# Editing a minibinder against a CARDB domain protein

Our target was a CARDB domain-containing protein from Acidobacteriota. The site was a stretch of its surface made of strands, loops and short helical segments, with both hydrophobic and charged side chains.

The target sequence: MPSKTPKRRTADPDPYVIVDFVFDRGTLSIAIKNVGTRPAFGVRVEFSHKLMGVGGRVEVSALPLFSALEFLPGGKEITTFLDSSASYFGSKQPLQITARIAYKDASGAKLTNTIRHNLEIYREIGYAVQVAGPE

The starting minibinder, 64 residues long: MMKVKIFEDPNGSVSILFEFDDGIAMVFLDPDGTMRIFATFNSPKHIEEVKKEAKKIYEEIKNL

Every structure and every effect on binding described here was computed, not measured. A script chose the edits, and each mutant was built on, and compared with, the best design so far, which we will call the incumbent. At the outset, the binder could not be placed on the target with confidence.

## 1. Lys5 to Glu, Phe7 to Trp

With Lys5 to Glu and Phe7 to Trp, both in the binder's first strand, the mutant ranked higher. A defined complex emerged, in which Glu5 formed a salt bridge with the target's Arg57 and Trp7 lay against its Gly55, Ala86 and Ser87. An acid complements arginine, and a broad ring can cover small residues, so either edit may have helped. Both were kept.

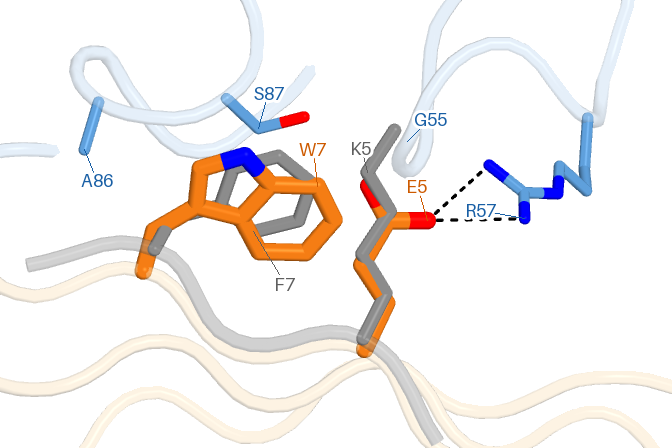
Lys5 to Glu and Phe7 to Trp near Gly55, Arg57, Ala86 and Ser87, with old side chains gray, new ones orange and target residues blue. Only one of the repeated predictions is pictured each time, with dashes for its possible hydrogen bonds; the description keeps to bonds found in a majority of the models.

## 2. Lys3 to Pro

Lys3 to Pro left the ranking essentially unchanged. Neither side chain, early in the first strand, made lasting contact with the target. The incumbent stayed.

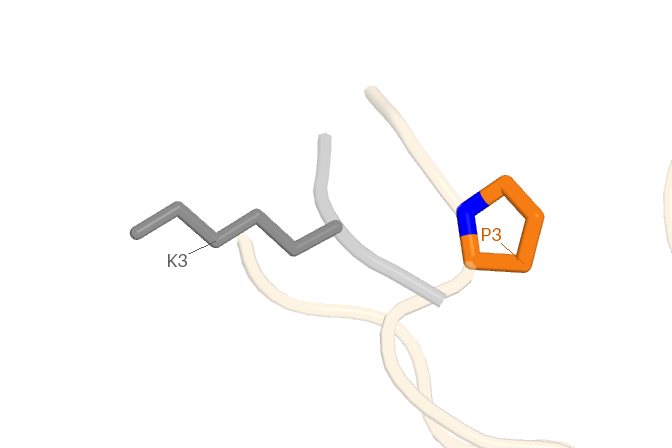
Lys3 to Pro, with the old binder laid onto the new pose and no target residue near enough to draw.

## 3. Asp32 to Asn

Asp32 to Asn, in a binder loop, was computed to be about neutral. Asp32 had touched the target's Gln130, backbone hydrogen-bonded to backbone. Asn32 also bonded to that backbone and reached Val129 and Val131, but the wider contact brought no clear gain, and the edit was dropped.

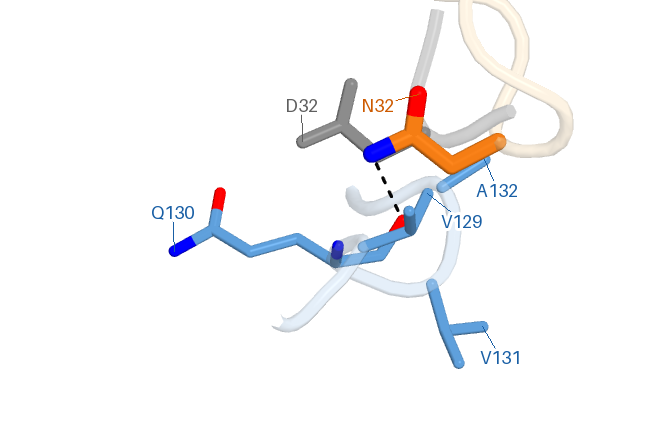
Asp32 to Asn beside the target's Val129, Gln130, Val131 and Ala132.

## 4. Ser13 to Leu

After Ser13 to Leu, in the second strand, the mutant ranked about level with the incumbent. A hydrogen bond to the target's Tyr127 gave way to nonpolar contact with its Gly26, perhaps an even trade. Ser13 remained.

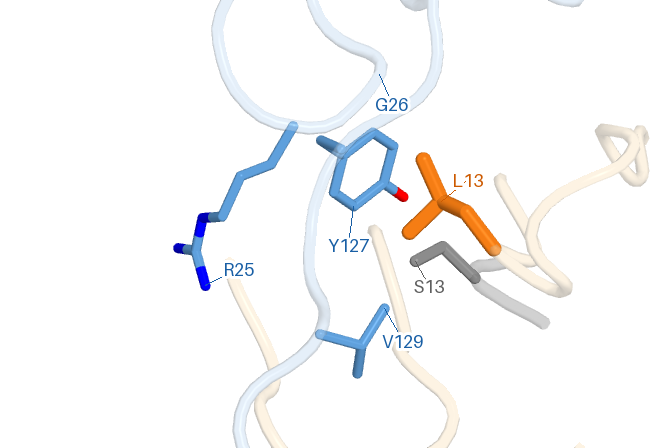
Ser13 to Leu near the target's Arg25, Gly26, Tyr127 and Val129.

## 5. Pro10 to Lys, Ala39 to Ser

Pro10 to Lys and Ala39 to Ser were together predicted to stabilize the complex. Pro10, in a loop, had not engaged the target, whereas Lys10 made a salt bridge with its Glu124. Position 39, in the fourth strand, stayed clear of the target either way. The new charge pair is the likelier explanation, though it was never tested alone. Both edits joined the incumbent.

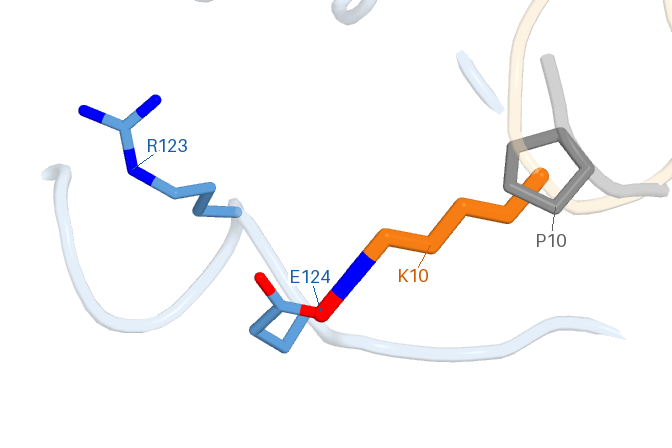
Pro10 to Lys beside the target's Arg123 and Glu124.

## 6. Glu8 to Val, Arg36 to Lys

The mutant with Glu8 to Val and Arg36 to Lys ranked worse. In the fourth strand, Arg36 had hydrogen-bonded to the backbone of the target's Asp24 and Arg25, despite the latter's like charge. Lys36 only grazed that region, plausibly because it lacks arginine's broad hydrogen-bonding group. Val8 lost a faint contact with the target's Ala86, and the binder's Phe28 left Ser84. New salt bridges from the binder's Asp30 and Asp32 to Arg25 did not compensate, and neither edit was kept.

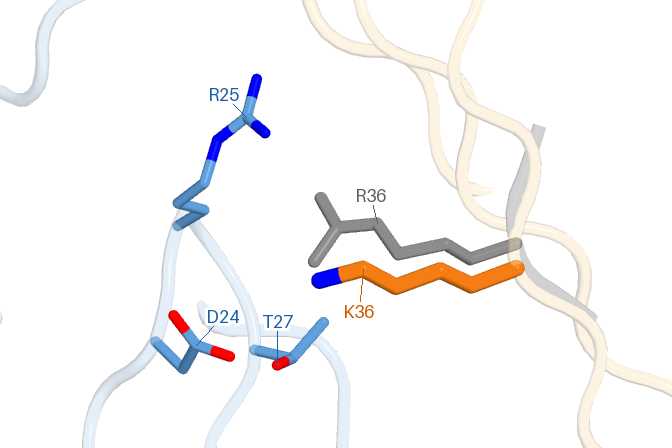
Arg36 to Lys near the target's Asp24, Arg25 and Thr27.

## 7. Glu5 to Ile, Met26 to Gln

With Glu5 to Ile and Met26 to Gln, the modelled interaction got far weaker, and the binder could no longer be placed reliably. Isoleucine cannot replace Glu5's salt bridge to the target's Arg57. Glutamine put a polar amide where Met26, in the third strand, had rested on the target's greasy Val54 and Phe81. Either change could have been responsible, and both were discarded.

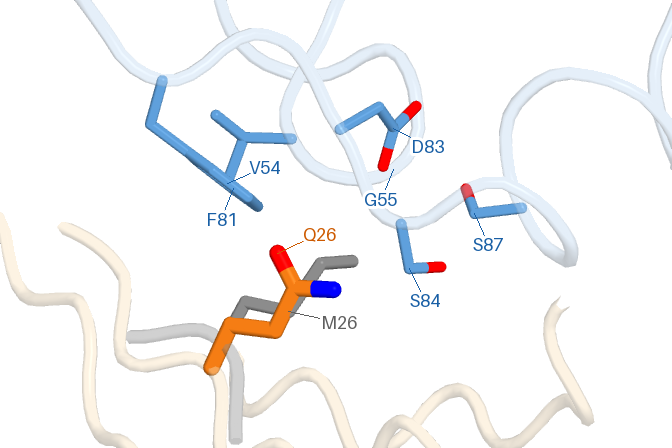
Met26 to Gln, with the mutant laid onto the earlier pose, near the target's Val54, Gly55, Phe81 and Ser84.

## 8. Asp9 to Tyr

Asp9 to Tyr, in the first strand, ranked far higher. Asp9 had hydrogen-bonded to the target's Tyr127, while the new ring settled against its Gly26, Ala86 and Ala128, small residues that leave room for an aromatic group.

The binder also repositioned. Its Ile6 now lay against the target's Val131, their backbones hydrogen-bonded as in a sheet. Trp7 exchanged Gly55 and Ser87 for Ala128, and Glu5 gave up its salt bridge to Arg57. The ring and the strand pairing presumably outweighed those losses. This mutant became the incumbent.

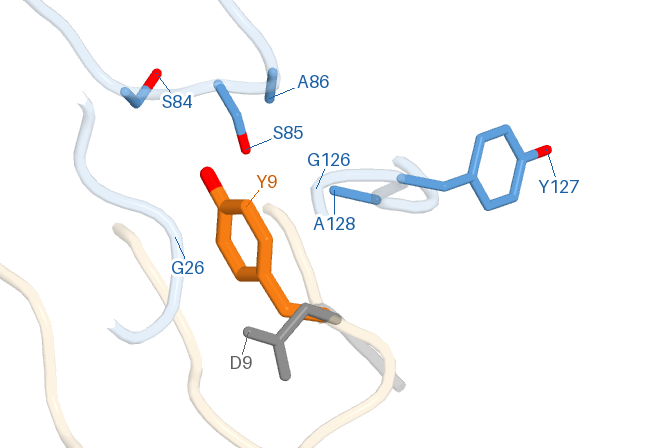
Asp9 to Tyr, with the old binder laid onto the new pose, near the target's Gly26, Ala86, Tyr127 and Ala128.

## 9. Glu8 to Lys

Glu8 to Lys was computed to be strongly unfavorable. Both residues made the same backbone hydrogen bond with the target's Val129, so the contacts do not explain the drop. The charge reversal may have mattered at longer range or within the binder. Glu8 stayed.

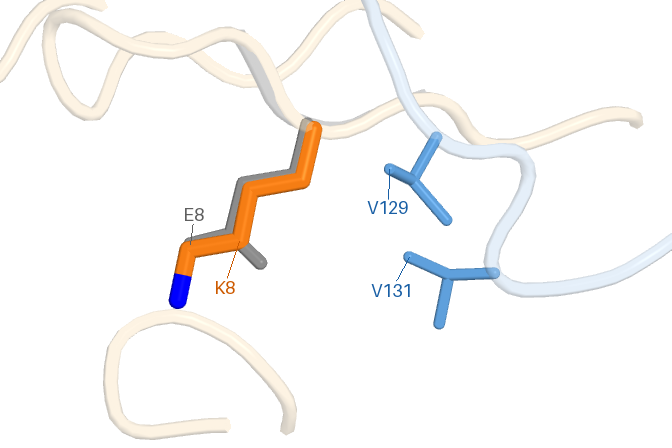
Glu8 to Lys beside the target's Val129 and Val131.

## 10. Glu8 to Lys, Phe28 to Leu

Combining Glu8 to Lys with Phe28 to Leu ranked much lower, leaving no trustworthy model of the complex. Phe28, in the third strand, had spanned the target's Gly26, Thr27, Phe81 and Ser84, a patch leucine might cover less well. But Lys8 was damaging alone, so leucine's share is uncertain. The incumbent held.

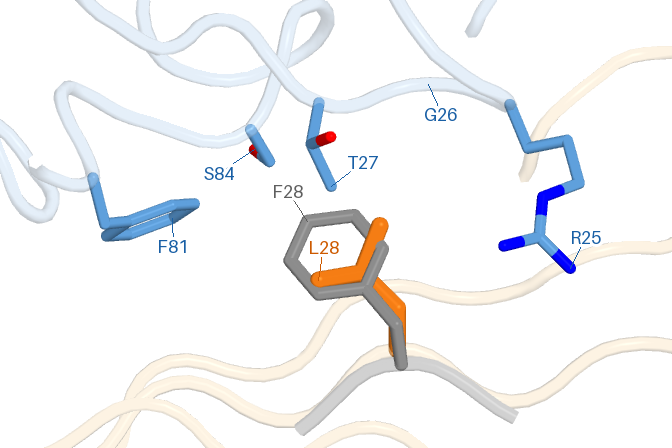
Phe28 to Leu near the target's Gly26, Thr27, Phe81 and Ser84.

## 11. Lys3 to Pro, Tyr9 to Asp

Lys3 to Pro with Tyr9 to Asp was predicted to destabilize the complex greatly. The earlier arrangement returned: Asp9 bonded to the target's Tyr127, Glu5 regained Arg57, Trp7 moved back toward Gly55 and Ser87, and Ile6 parted from Val131. Pro3 again had no partner and had been neutral before, which points to the missing tyrosine. Neither edit was kept.

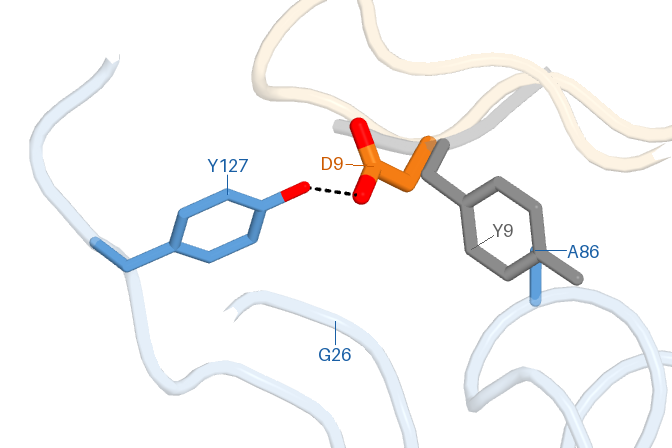
Tyr9 to Asp, with the old binder laid onto the new pose, near the target's Gly26, Ala86 and Tyr127.

## 12. Ile24 to Ala, Glu60 to Val

For Ile24 to Ala plus Glu60 to Val, the modelled interaction got much weaker. Ile24, in the third strand, had touched the target's Val54 and Arg57, but alanine reached only Arg57. In the binder's helix, Val60 lost a glancing contact with the target's Pro134. The binder's Asp30 also eased away from Arg25, while Glu5 and Ile6 gained contacts with Pro134 and Ala132, respectively. Lost hydrophobic bulk at position 24 is a plausible cause, but was not isolated. The mutant was set aside.

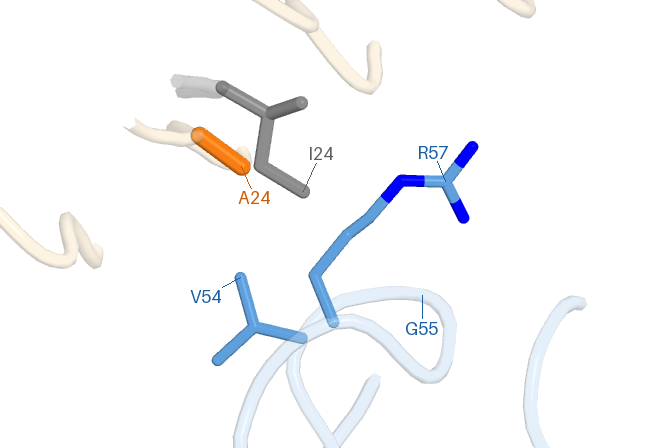
Ile24 to Ala near the target's Val54, Gly55 and Arg57.

## 13. Asp30 to Tyr, Glu60 to Lys

Asp30 to Tyr and Glu60 to Lys together ranked far worse. Tyr30, in the third strand, still touched the target's Arg25 and bonded to its backbone, but could not supply the aspartate's salt bridge. The binder's Arg36 lost its hold on Arg25, and Lys10 its bond to the backbone of Glu124. Lys60 had no lasting partner, though Ile6 gained Pro134. Asp30 may help offset the repulsion between the neighboring arginines. The incumbent was retained.

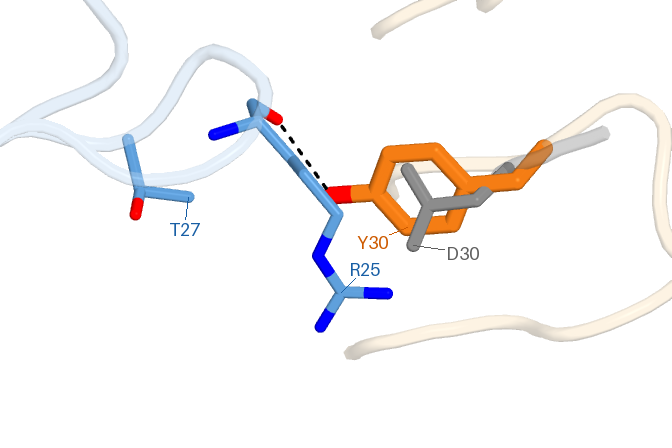
Asp30 to Tyr beside the target's Arg25 and Thr27.

## 14. Asp21 to Pro

Asp21 to Pro made no appreciable difference to the ranking. This binder loop position did not engage the target with either residue, and the edit was not carried forward.

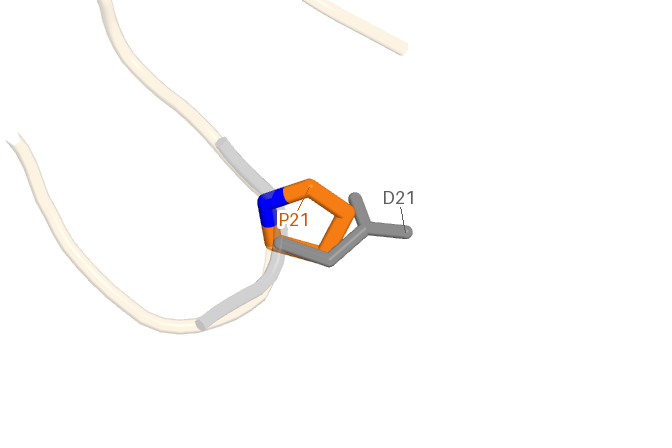
Asp21 to Pro, with no target residue close enough to be shown.

## 15. Ile57 to Met, Glu60 to Asp

The helix edits Ile57 to Met and Glu60 to Asp were computed to be roughly neutral. Both positions lost touch with the target's Pro134, while the binder's Glu5 picked it up and Ile6 paired with the backbone of Ala132. The helix contacts therefore seem dispensable, or at least replaceable. The incumbent stayed.

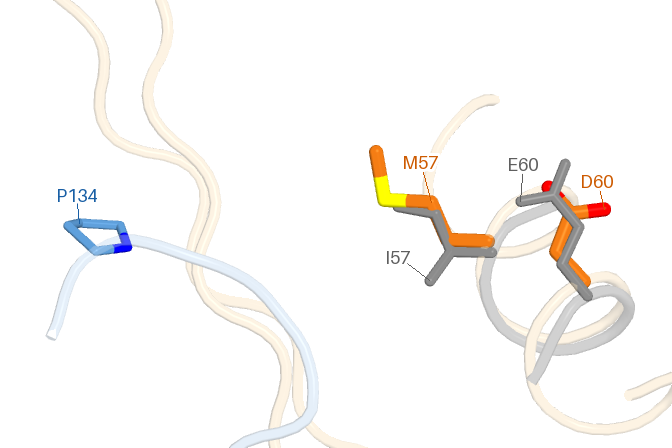
Ile57 to Met and Glu60 to Asp near the target's Pro134.

## 16. Glu8 to Lys, Asp30 to Tyr

With Glu8 to Lys and Asp30 to Tyr, the mutant ranked far lower. Lys8 kept the backbone bond to the target's Val129. Tyr30 again replaced the Arg25 salt bridge with a backbone bond, and Arg36 and Lys10 lost the same contacts as in mutant 13, suggesting that the tyrosine disturbed them. Ile6 gained the target's Ala132 and Met26 its Ser84, to no avail. Lys8 alone could account for the fall, and both edits were dropped.

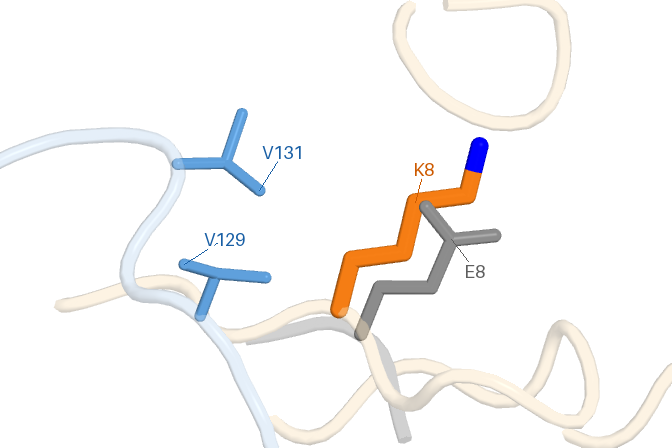
Glu8 to Lys near the target's Val129 and Val131.

## 17. Tyr9 to Asp, Glu60 to Lys

Tyr9 to Asp with Glu60 to Lys was predicted to be highly unfavorable. As in mutant 11, the binder slid back, with Asp9 bonding to the target's Tyr127 and Ile6 leaving Val131. Lys60 lost the light touch on Pro134. The repeated movement implicates position 9, and neither edit was adopted.

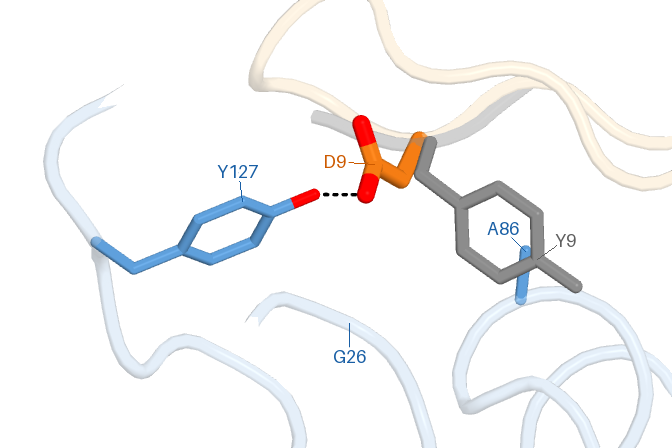
Tyr9 to Asp, with the old binder laid onto the new pose, beside the target's Gly26, Ala86 and Tyr127.

## What the target wants

The best design was mutant 8, carrying Lys5 to Glu, Phe7 to Trp, Asp9 to Tyr, Pro10 to Lys and Ala39 to Ser. It ranked far above the start, and its predicted interface was confident.

Its sequence: MMKVEIWEYKNGSVSILFEFDDGIAMVFLDPDGTMRIFSTFNSPKHIEEVKKEAKKIYEEIKNL

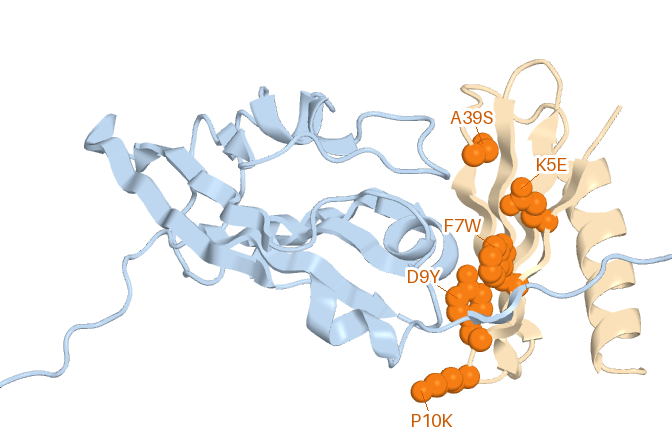
The whole final complex, with the target pale blue, the binder pale orange and side chains that differ from the start as orange spheres.

The predictions favor a first strand that pairs with the target, binder positions 6 and 8 bonding to the backbone of Val131 and Val129. The clearest side-chain preference was for tyrosine at position 9, over the target's Gly26, Ala86 and Ala128, with Trp7 covering the adjoining surface. Across the sheet, the models favor keeping the hydrophobic Ile24, Met26, Phe28 and Phe38 over the patch around the target's Val54 and Phe81, although Phe38 was never edited and the others only in pairs.

Around that core, the favored design placed Asp30 by the target's Arg25, Arg36 by Asp24 and the neighboring backbone, Glu19 by Arg57, and Lys10 by the backbone of Glu124. The predictions argue most directly against aspartate at binder position 9 and lysine at 8, and more tentatively against smaller or polar residues in the hydrophobic patch, or replacing Asp30 or Arg36. Edits at positions 3 and 21, away from the interface, were predicted to offer little.